Interviewer: The target is a multi-ubiquitin domain-containing protein: MNTPDNNQSTSSEAPGQTKEVEIFVNSRSKTATGKEISYTDVVKLAFADAFQNPNTVYTVTYTYGEANKPGGSMVDGDTVKLKKGMHFNVAFTTRS

The starting minibinder is: DSELVIGFTFYIKRGGKEIEVQIQVSESNLPEVVRWIRRNFPEEADEIIRQLKRLLEAALKRQ

Predicted structure:
Amino acid sequence: MNTPDNNQSTSSEAPGQTKEVEIFVNSRSKTATGKEISYTDVVKLAFADAFQNPNTVYTVTYTYGEANKPGGSMVDGDTVKLKKGMHFNVAFTTRS
Amino acid sequence: DSELVIGFTFYIKRGGKEIEVQIQVSESNLPEVVRWIRRNFPEEADEIIRQLKRLLEAALKRQ
């Protein structure tokens, strides 16, 4: 029952886990790390008070900035691969 | 039925300052919002409008 990756990420090698990439959230430069980014993390980057109002619904879209990679949208539970220069937009949506 | 409204937020740099823009957008006021963006941010407008339309479309598909 060994978990050697518990707290040993000091001076980690560059590939994979320590890569910092610049992305944009609502046109604002942000730094993200890792191979993927979740819907929840994107919303929290956009709004410091994210998820404090349980009635607020968040719509998330993203693009890669490259013509050969179409963007998309995200819902709760989604992740997307993290790429330098991705542009996310987060809106709060009011139902009825 | 009530109309879906999104709170659209983006940031623009002007004169070394970062300006936050927040706009309530719906299908009914979208043409007015597009004109306002083109008037106020002509260099950035095409990209901003593309992002706004993607957001509104995604929001409409959820409900």
């Amino acid at each position: 029952m060994n978990t050697p990756d518990n707290n040993q990420s000091t001076s980690s090698e560059a590939p994979g886990q320590t890569k910092e990439v610049e992305i944009f959230v609502n046109s604002r430069s942000k730094t993200a790390t890792g191979k993927e980014i979740s819907y929840t993390d994107v919303v929290k980057l956009a709004f410091a008070d994210a998820f404090q109002n349980p009635n607020t619904v968040y719509t998330v879209t993203y693009t890669y900035g490259e013509a050969n990679k179409p963007g998309g949208s995200m819902v709760d539970g989604d992740t997307v691969k993290l790429k330098k220069g991705m542009h996310f937009n987060v809106a709060f949506t009011t139902r009825s | 039925d009530s109309e879906l409204v999104i709170g659209f937020t983006f940031y623009i740099k002007r004169g070394g300052k970062e300006i936050e823009v927040q706009i309530q957008v719906s299908e009914s006021n979208l043409p007015e919002v597009v004109r306002w963006i083109r008037r106020n941010f002509p260099e950035e407008a095409d990209e901003i409008i593309r992002q706004l339309k993607r957001l509104l479309e995604a929001a409409l598909k959820r409900q």

Where do they meet?

Designer: The binder's first strand makes backbone hydrogen bonds from G7 to target F92 and from Y11 to target N26. Its second helix lies across the target's strands, with L55 against target T59, T61, N89 and A91. All structures and outcomes here are computed, not measured.

Interviewer: Does Y11R with A58R in the binder favour or disfavour binding?

Designer: It strongly disfavours predicted binding. Y11 lay against target N26 and R28, while helix residue A58 grazed target T59, T61 and S73. The variant cannot be placed reliably, so repulsion from R28 and crowding at the helix are only possibilities.

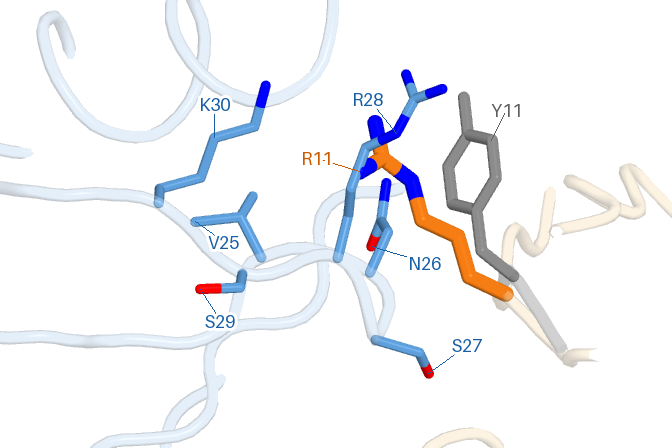
Y11R laid onto the earlier pose near target N26 and R28, with the old side chain gray, the new one orange and target residues blue. Dashes in these pictures mark polar contacts in a single prediction; the text counts only contacts that most of the models share.

Interviewer: Would you expect F8N with G15D to destabilise the complex?

Designer: Yes, it is likely destabilised. Strand residue F8 only brushed target N89, and N8 hydrogen-bonds to target N26 and the V90 backbone. However, binder Y11 and E18 lose some contact with target R28. Loop position 15 has no lasting contact either way, and neither substitution can be blamed alone.

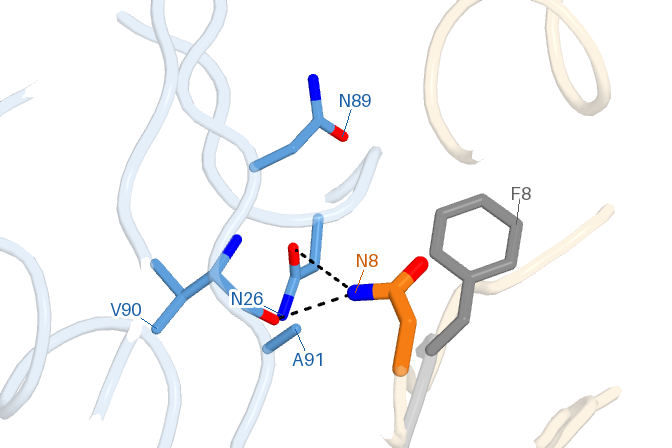
F8N beside target N26, N89 and V90.

Interviewer: Is T9S worth pursuing?

Designer: No, it is predicted to bind worse. Removing this strand residue's methyl group ends a light touch on target F47, and binder E18 stops packing against target R28.

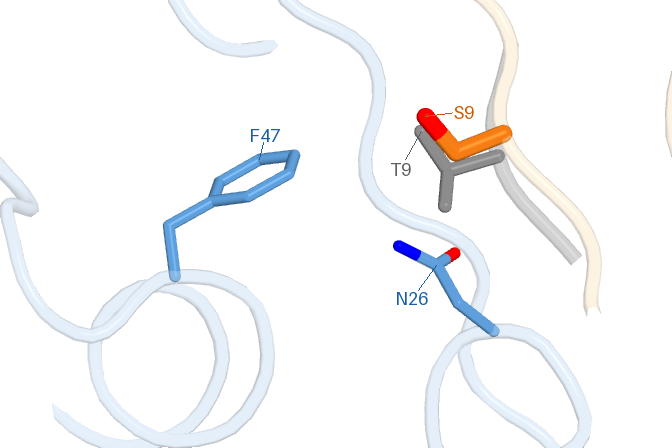
T9S with target N26 and F47.

Interviewer: T9I with L55Q: keep or toss?

Designer: Toss; modelled binding worsens greatly. I9 gains packing against target F47 and F92, while Q55 hydrogen-bonds to target T59 and N89 but leaves T61. Binder Q51 and A59 also lose packing. Burying a polar amide in leucine's place may be costly, though the pair doesn't isolate that.

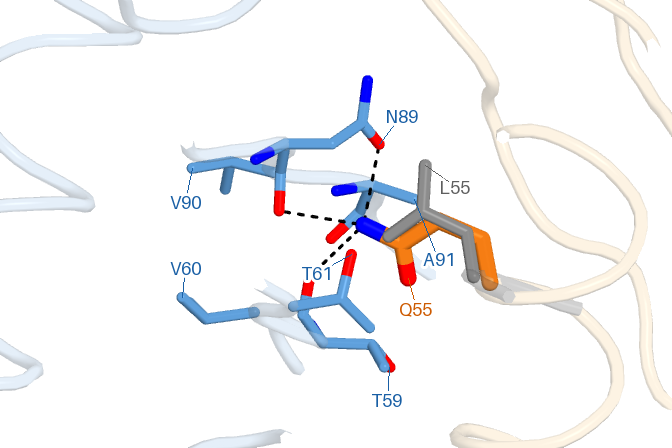
L55Q among target T59, T61, N89 and A91.

Interviewer: How does I6A with A59S affect binding?

Designer: The prediction strongly disfavours it. Strand residue I6 rested on target A91, whereas alanine only skims F92 and T93. On the helix, S59 stays against target T59 and adds a hydrogen bond. Lost hydrophobic bulk at position 6 is a plausible cause, but either substitution could contribute.

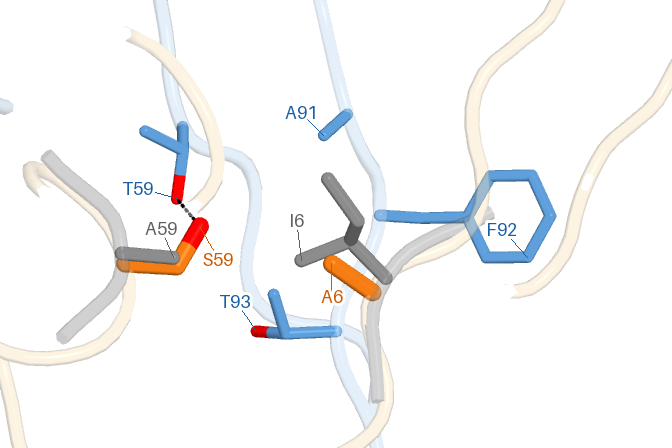
I6A and A59S with target T59, A91, F92 and T93.

Interviewer: Would Y11E destabilise the complex?

Designer: Yes, that is the prediction. Glutamate still touches target R28, but the hydrogen bonds to it and to target N26 disappear. Binder E18, on the second strand, also loses its salt bridge to R28, perhaps because the acidic side chains compete.

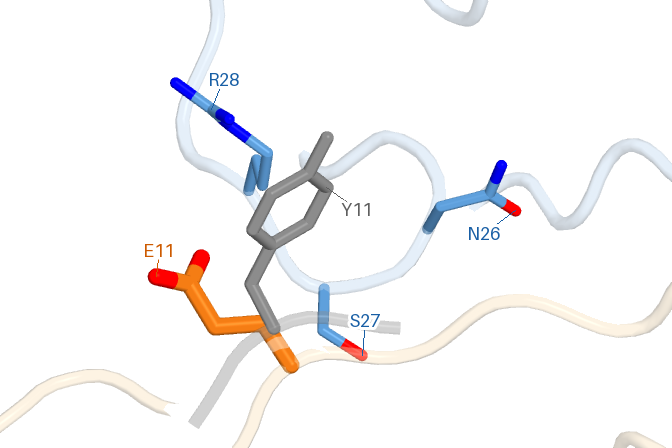
Y11E beside target N26, S27 and R28.

Interviewer: Is the L4H variant worth pursuing?

Designer: No, expected binding is weaker. L4, in the binder's opening loop, leans on target T93, while histidine finds no stable contact. Neighbouring V5 shifts its backbone hydrogen bond from target T94 to T93.

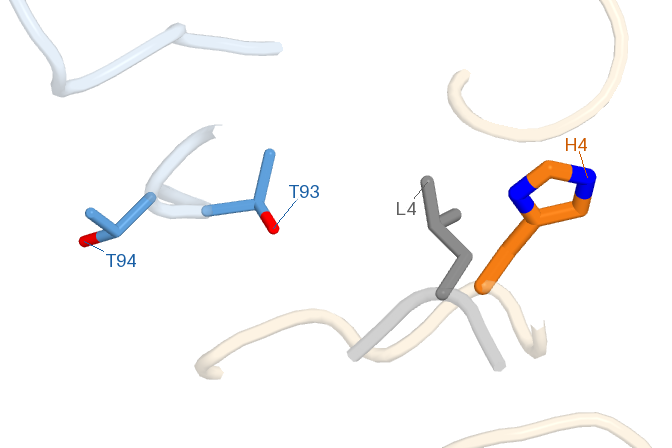
L4H near target T93 and T94.

Interviewer: Keep or toss L4A?

Designer: Toss; computed binding worsens. Alanine also loses target T93, and binder V5 again loses its bond to target T94. Both replacements suggest that leucine's nonpolar reach helps hold this loop down.

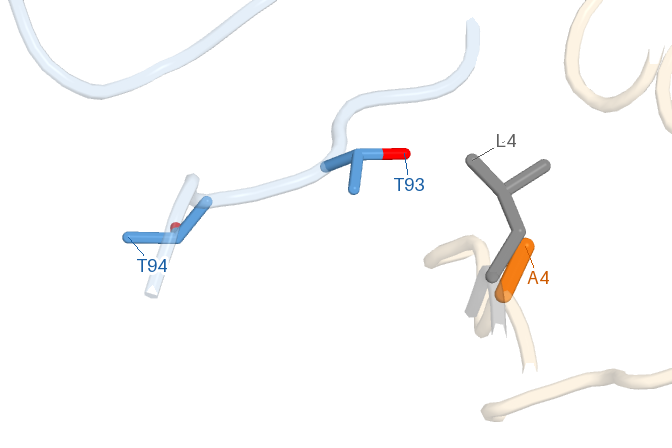
L4A near target T93 and T94.

Interviewer: Does F8T favour or disfavour binding?

Designer: It favours predicted binding and becomes the incumbent, the design that subsequent variants build on. Where phenylalanine merely brushed target N89, threonine hydrogen-bonds to the V90 backbone and sits against A91. A compact side chain with both hydroxyl and methyl seems to suit this spot, despite some lost contact at binder Y11 and L55.

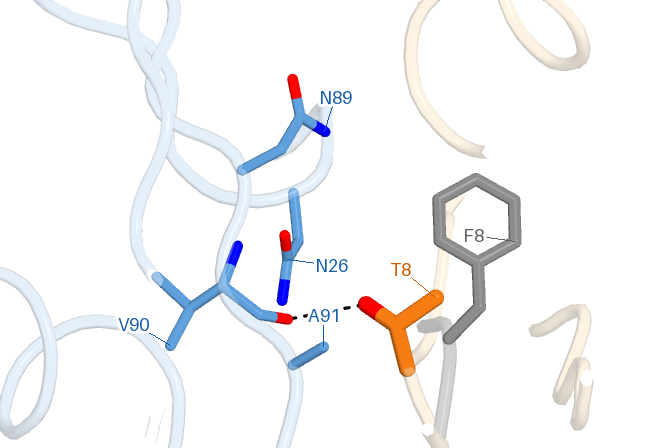
F8T with target N89, V90 and A91.

Interviewer: Would you expect I6R to destabilise the complex?

Designer: Yes, likely severely. Isoleucine covered target A91, and a long, charged side chain may fit that nonpolar spot poorly. No dependable arrangement emerges for the variant, so its contacts are unknown.

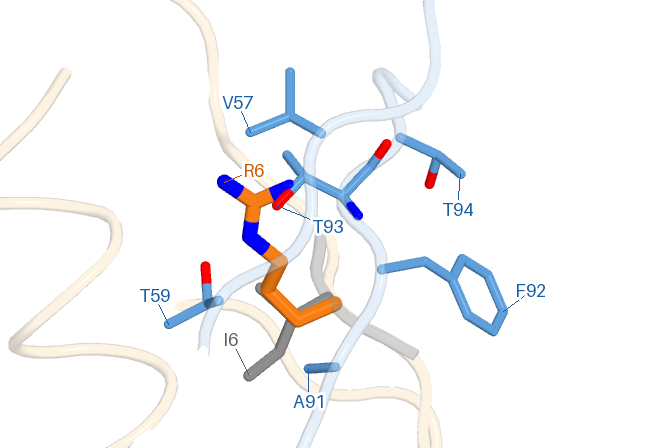
I6R laid onto the earlier pose near target A91, F92 and T93.

Interviewer: Is R62Q worth pursuing?

Designer: Yes, it is predicted to bind better, and joins T8 in the incumbent. On the helix, arginine reached the target's Y58 backbone and V75. Glutamine hydrogen-bonds to target T59 instead, which may suit a shorter, neutral side chain. Binder V5 loses its bond to target T94, so that bond appears dispensable.

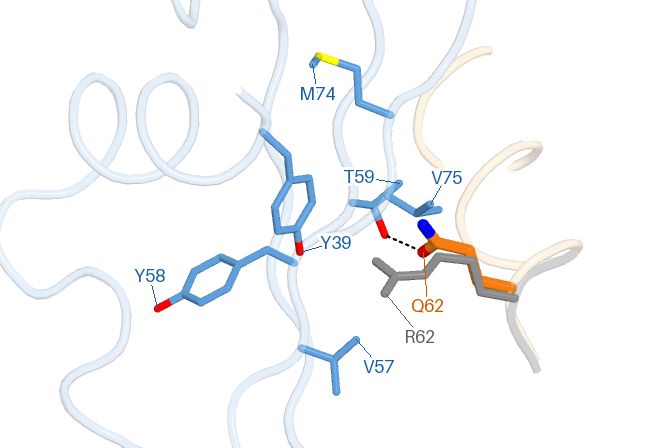
R62Q among target Y58, T59 and V75.

Interviewer: T8N with R54M: keep or toss?

Designer: Toss; predicted binding falls sharply. N8 retains the bond to target V90 but loses packing against A91. Helix residue M54 settles against target T61 and T63, which arginine only grazed, while binder Q62 loses its bond to target T59. These losses may outweigh the gains, including new contacts in the opening loop, but the substitutions can't be separated.

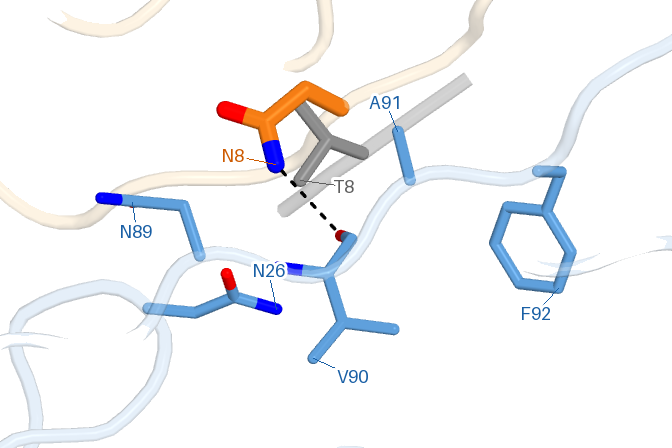
T8N beside target V90 and A91.

Interviewer: Does I6V with Q51M favour or disfavour binding?

Designer: Neither, by the prediction, so the incumbent stays. Valine loosens the contact with target A91. On the helix, methionine stays against target N89 without glutamine's hydrogen bond. New backbone bonds from binder E3 and V5 to target S96 and T94 may compensate.

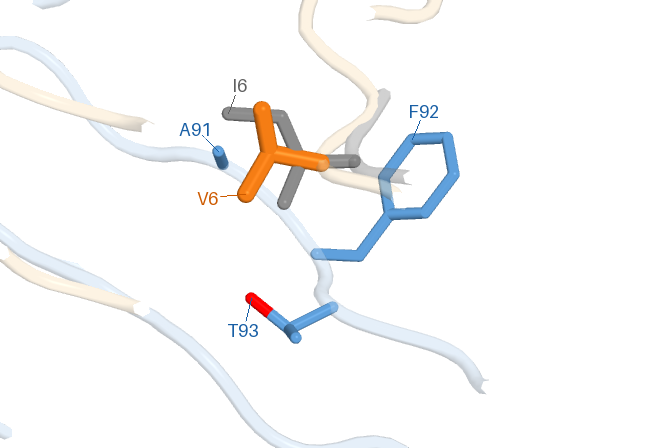
I6V with target A91, F92 and T93.

Interviewer: Would T8I destabilise the complex?

Designer: Yes, a large destabilisation is expected. Isoleucine branches like threonine but has no hydroxyl, so the bond to target V90 goes, and it only skims A91 and F92. Branching alone seems insufficient here.

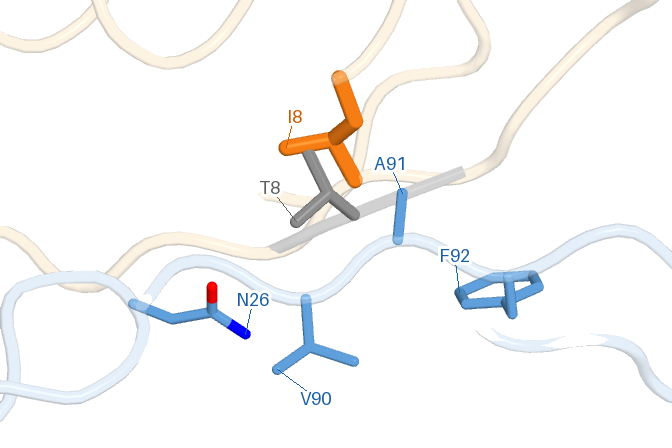
T8I beside target V90, A91 and F92.

Interviewer: Is A58S worth taking further?

Designer: No, modelled binding is worse. Like alanine, serine lightly touches target T59, T61 and S73, and it also brushes V60. The contacts don't explain the decline.

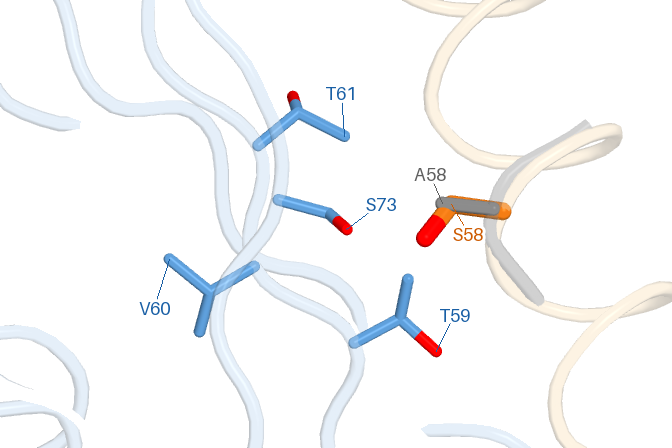
A58S among target T59, V60, T61 and S73.

Interviewer: Keep or toss T8R with Q51D?

Designer: Toss; expected binding is far worse. The incumbent uses these positions to hydrogen-bond with target V90 and N89, and the variant has no trustworthy placement. Arginine's bulk or either new charge could be responsible.

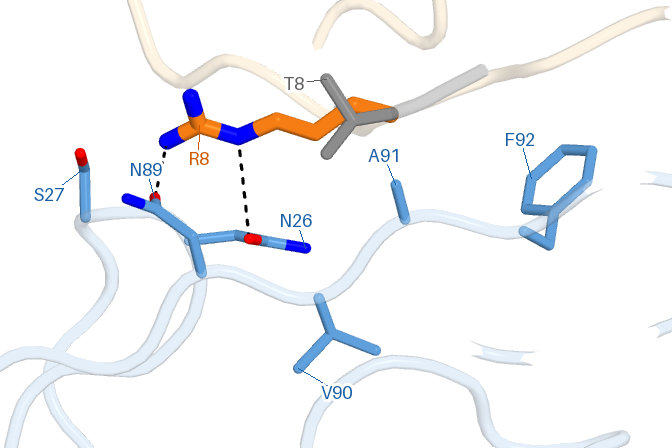
T8R laid onto the earlier pose near target N89, V90 and A91.

Interviewer: What does Y11K do for binding?

Designer: It disfavours predicted binding. In the incumbent, Y11 lies against target R28 and makes a backbone hydrogen bond to S27. Lysine touches both but loses that bond, and its positive charge may sit less comfortably beside arginine than an aromatic ring does.

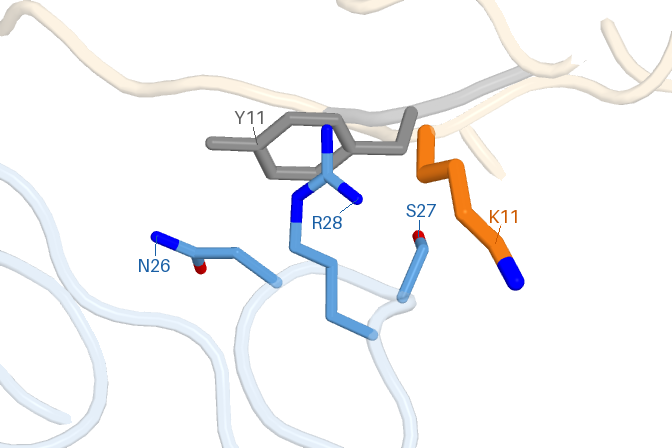
Y11K beside target N26, S27 and R28.

Interviewer: Would you expect G7Y with Q51N to destabilise the complex?

Designer: No, it is likely stabilised, and both substitutions enter the incumbent. Y7 preserves the backbone bond to target F92 and adds packing against that aromatic residue. N51 retains glutamine's bonding and packing with target N89, and binder F10 now meets target N26. The added ring is an appealing explanation, but neither substitution appears alone.

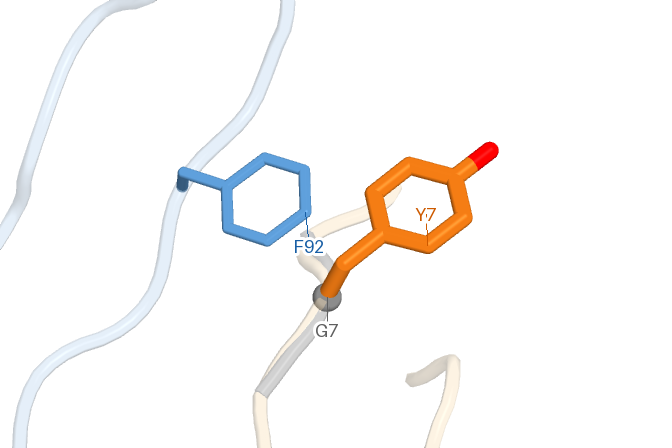
G7Y with target F92.

Interviewer: Is F10R worth pursuing?

Designer: Not for binding, which is predicted to be about unchanged, so F10 stays. This strand position trades contact with target N26 for S27. Binder T9 and N51 lose hydrogen bonds, and R54 loses packing against target T63. The contacts don't show why that costs so little.

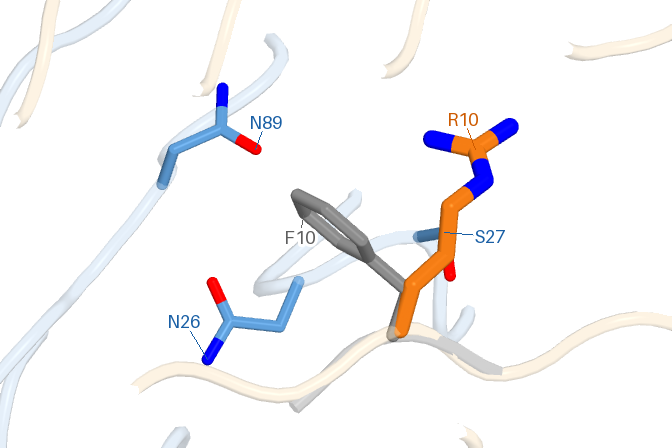
F10R near target N26, S27 and N89.

Interviewer: Which design is best overall?

Designer: The one carrying G7Y, F8T, Q51N and R62Q, with a confidently modelled interface and far better predicted binding than the start: DSELVIYTTFYIKRGGKEIEVQIQVSESNLPEVVRWIRRNFPEEADEIIRNLKRLLEAALKQQ

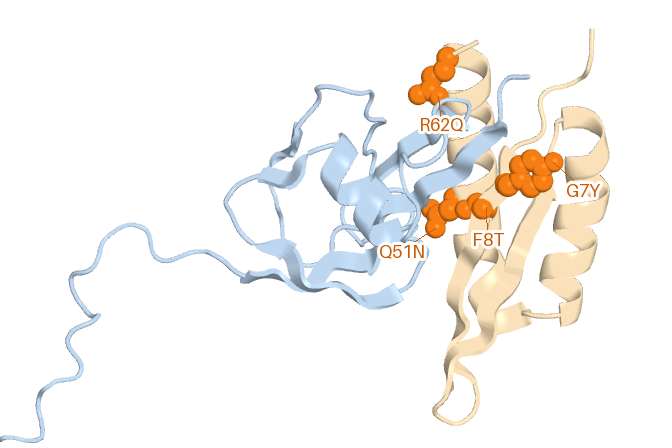
The final complex, with the target pale blue, the binder pale orange and side chains that differ from the start as orange spheres.

Interviewer: What does this target want from a binder?

Designer: The predictions favour a strand whose backbone bonds to target F92 and N26. Along it, they favour hydrophobic I6 against target A91, small hydroxyl-bearing T8 at target V90 and A91, and threonine over serine at position 9. Aromatic Y11 and acidic E18 share target R28, while nonpolar L4 rests the loop on target T93. Y7 against target F92 is favoured in combination with N51.

On the helix, they favour hydrophobic L55 across the target's strands, alanine at 58, and neutral amides at 51 and 62 to bond with target N89 and T59.

They argue against charge at binder positions 6 and 11, large side chains at 8, and histidine or alanine at 4. Extra hydrogen bonds are no guarantee: variants that add them while giving up packing can still be predicted to bind worse.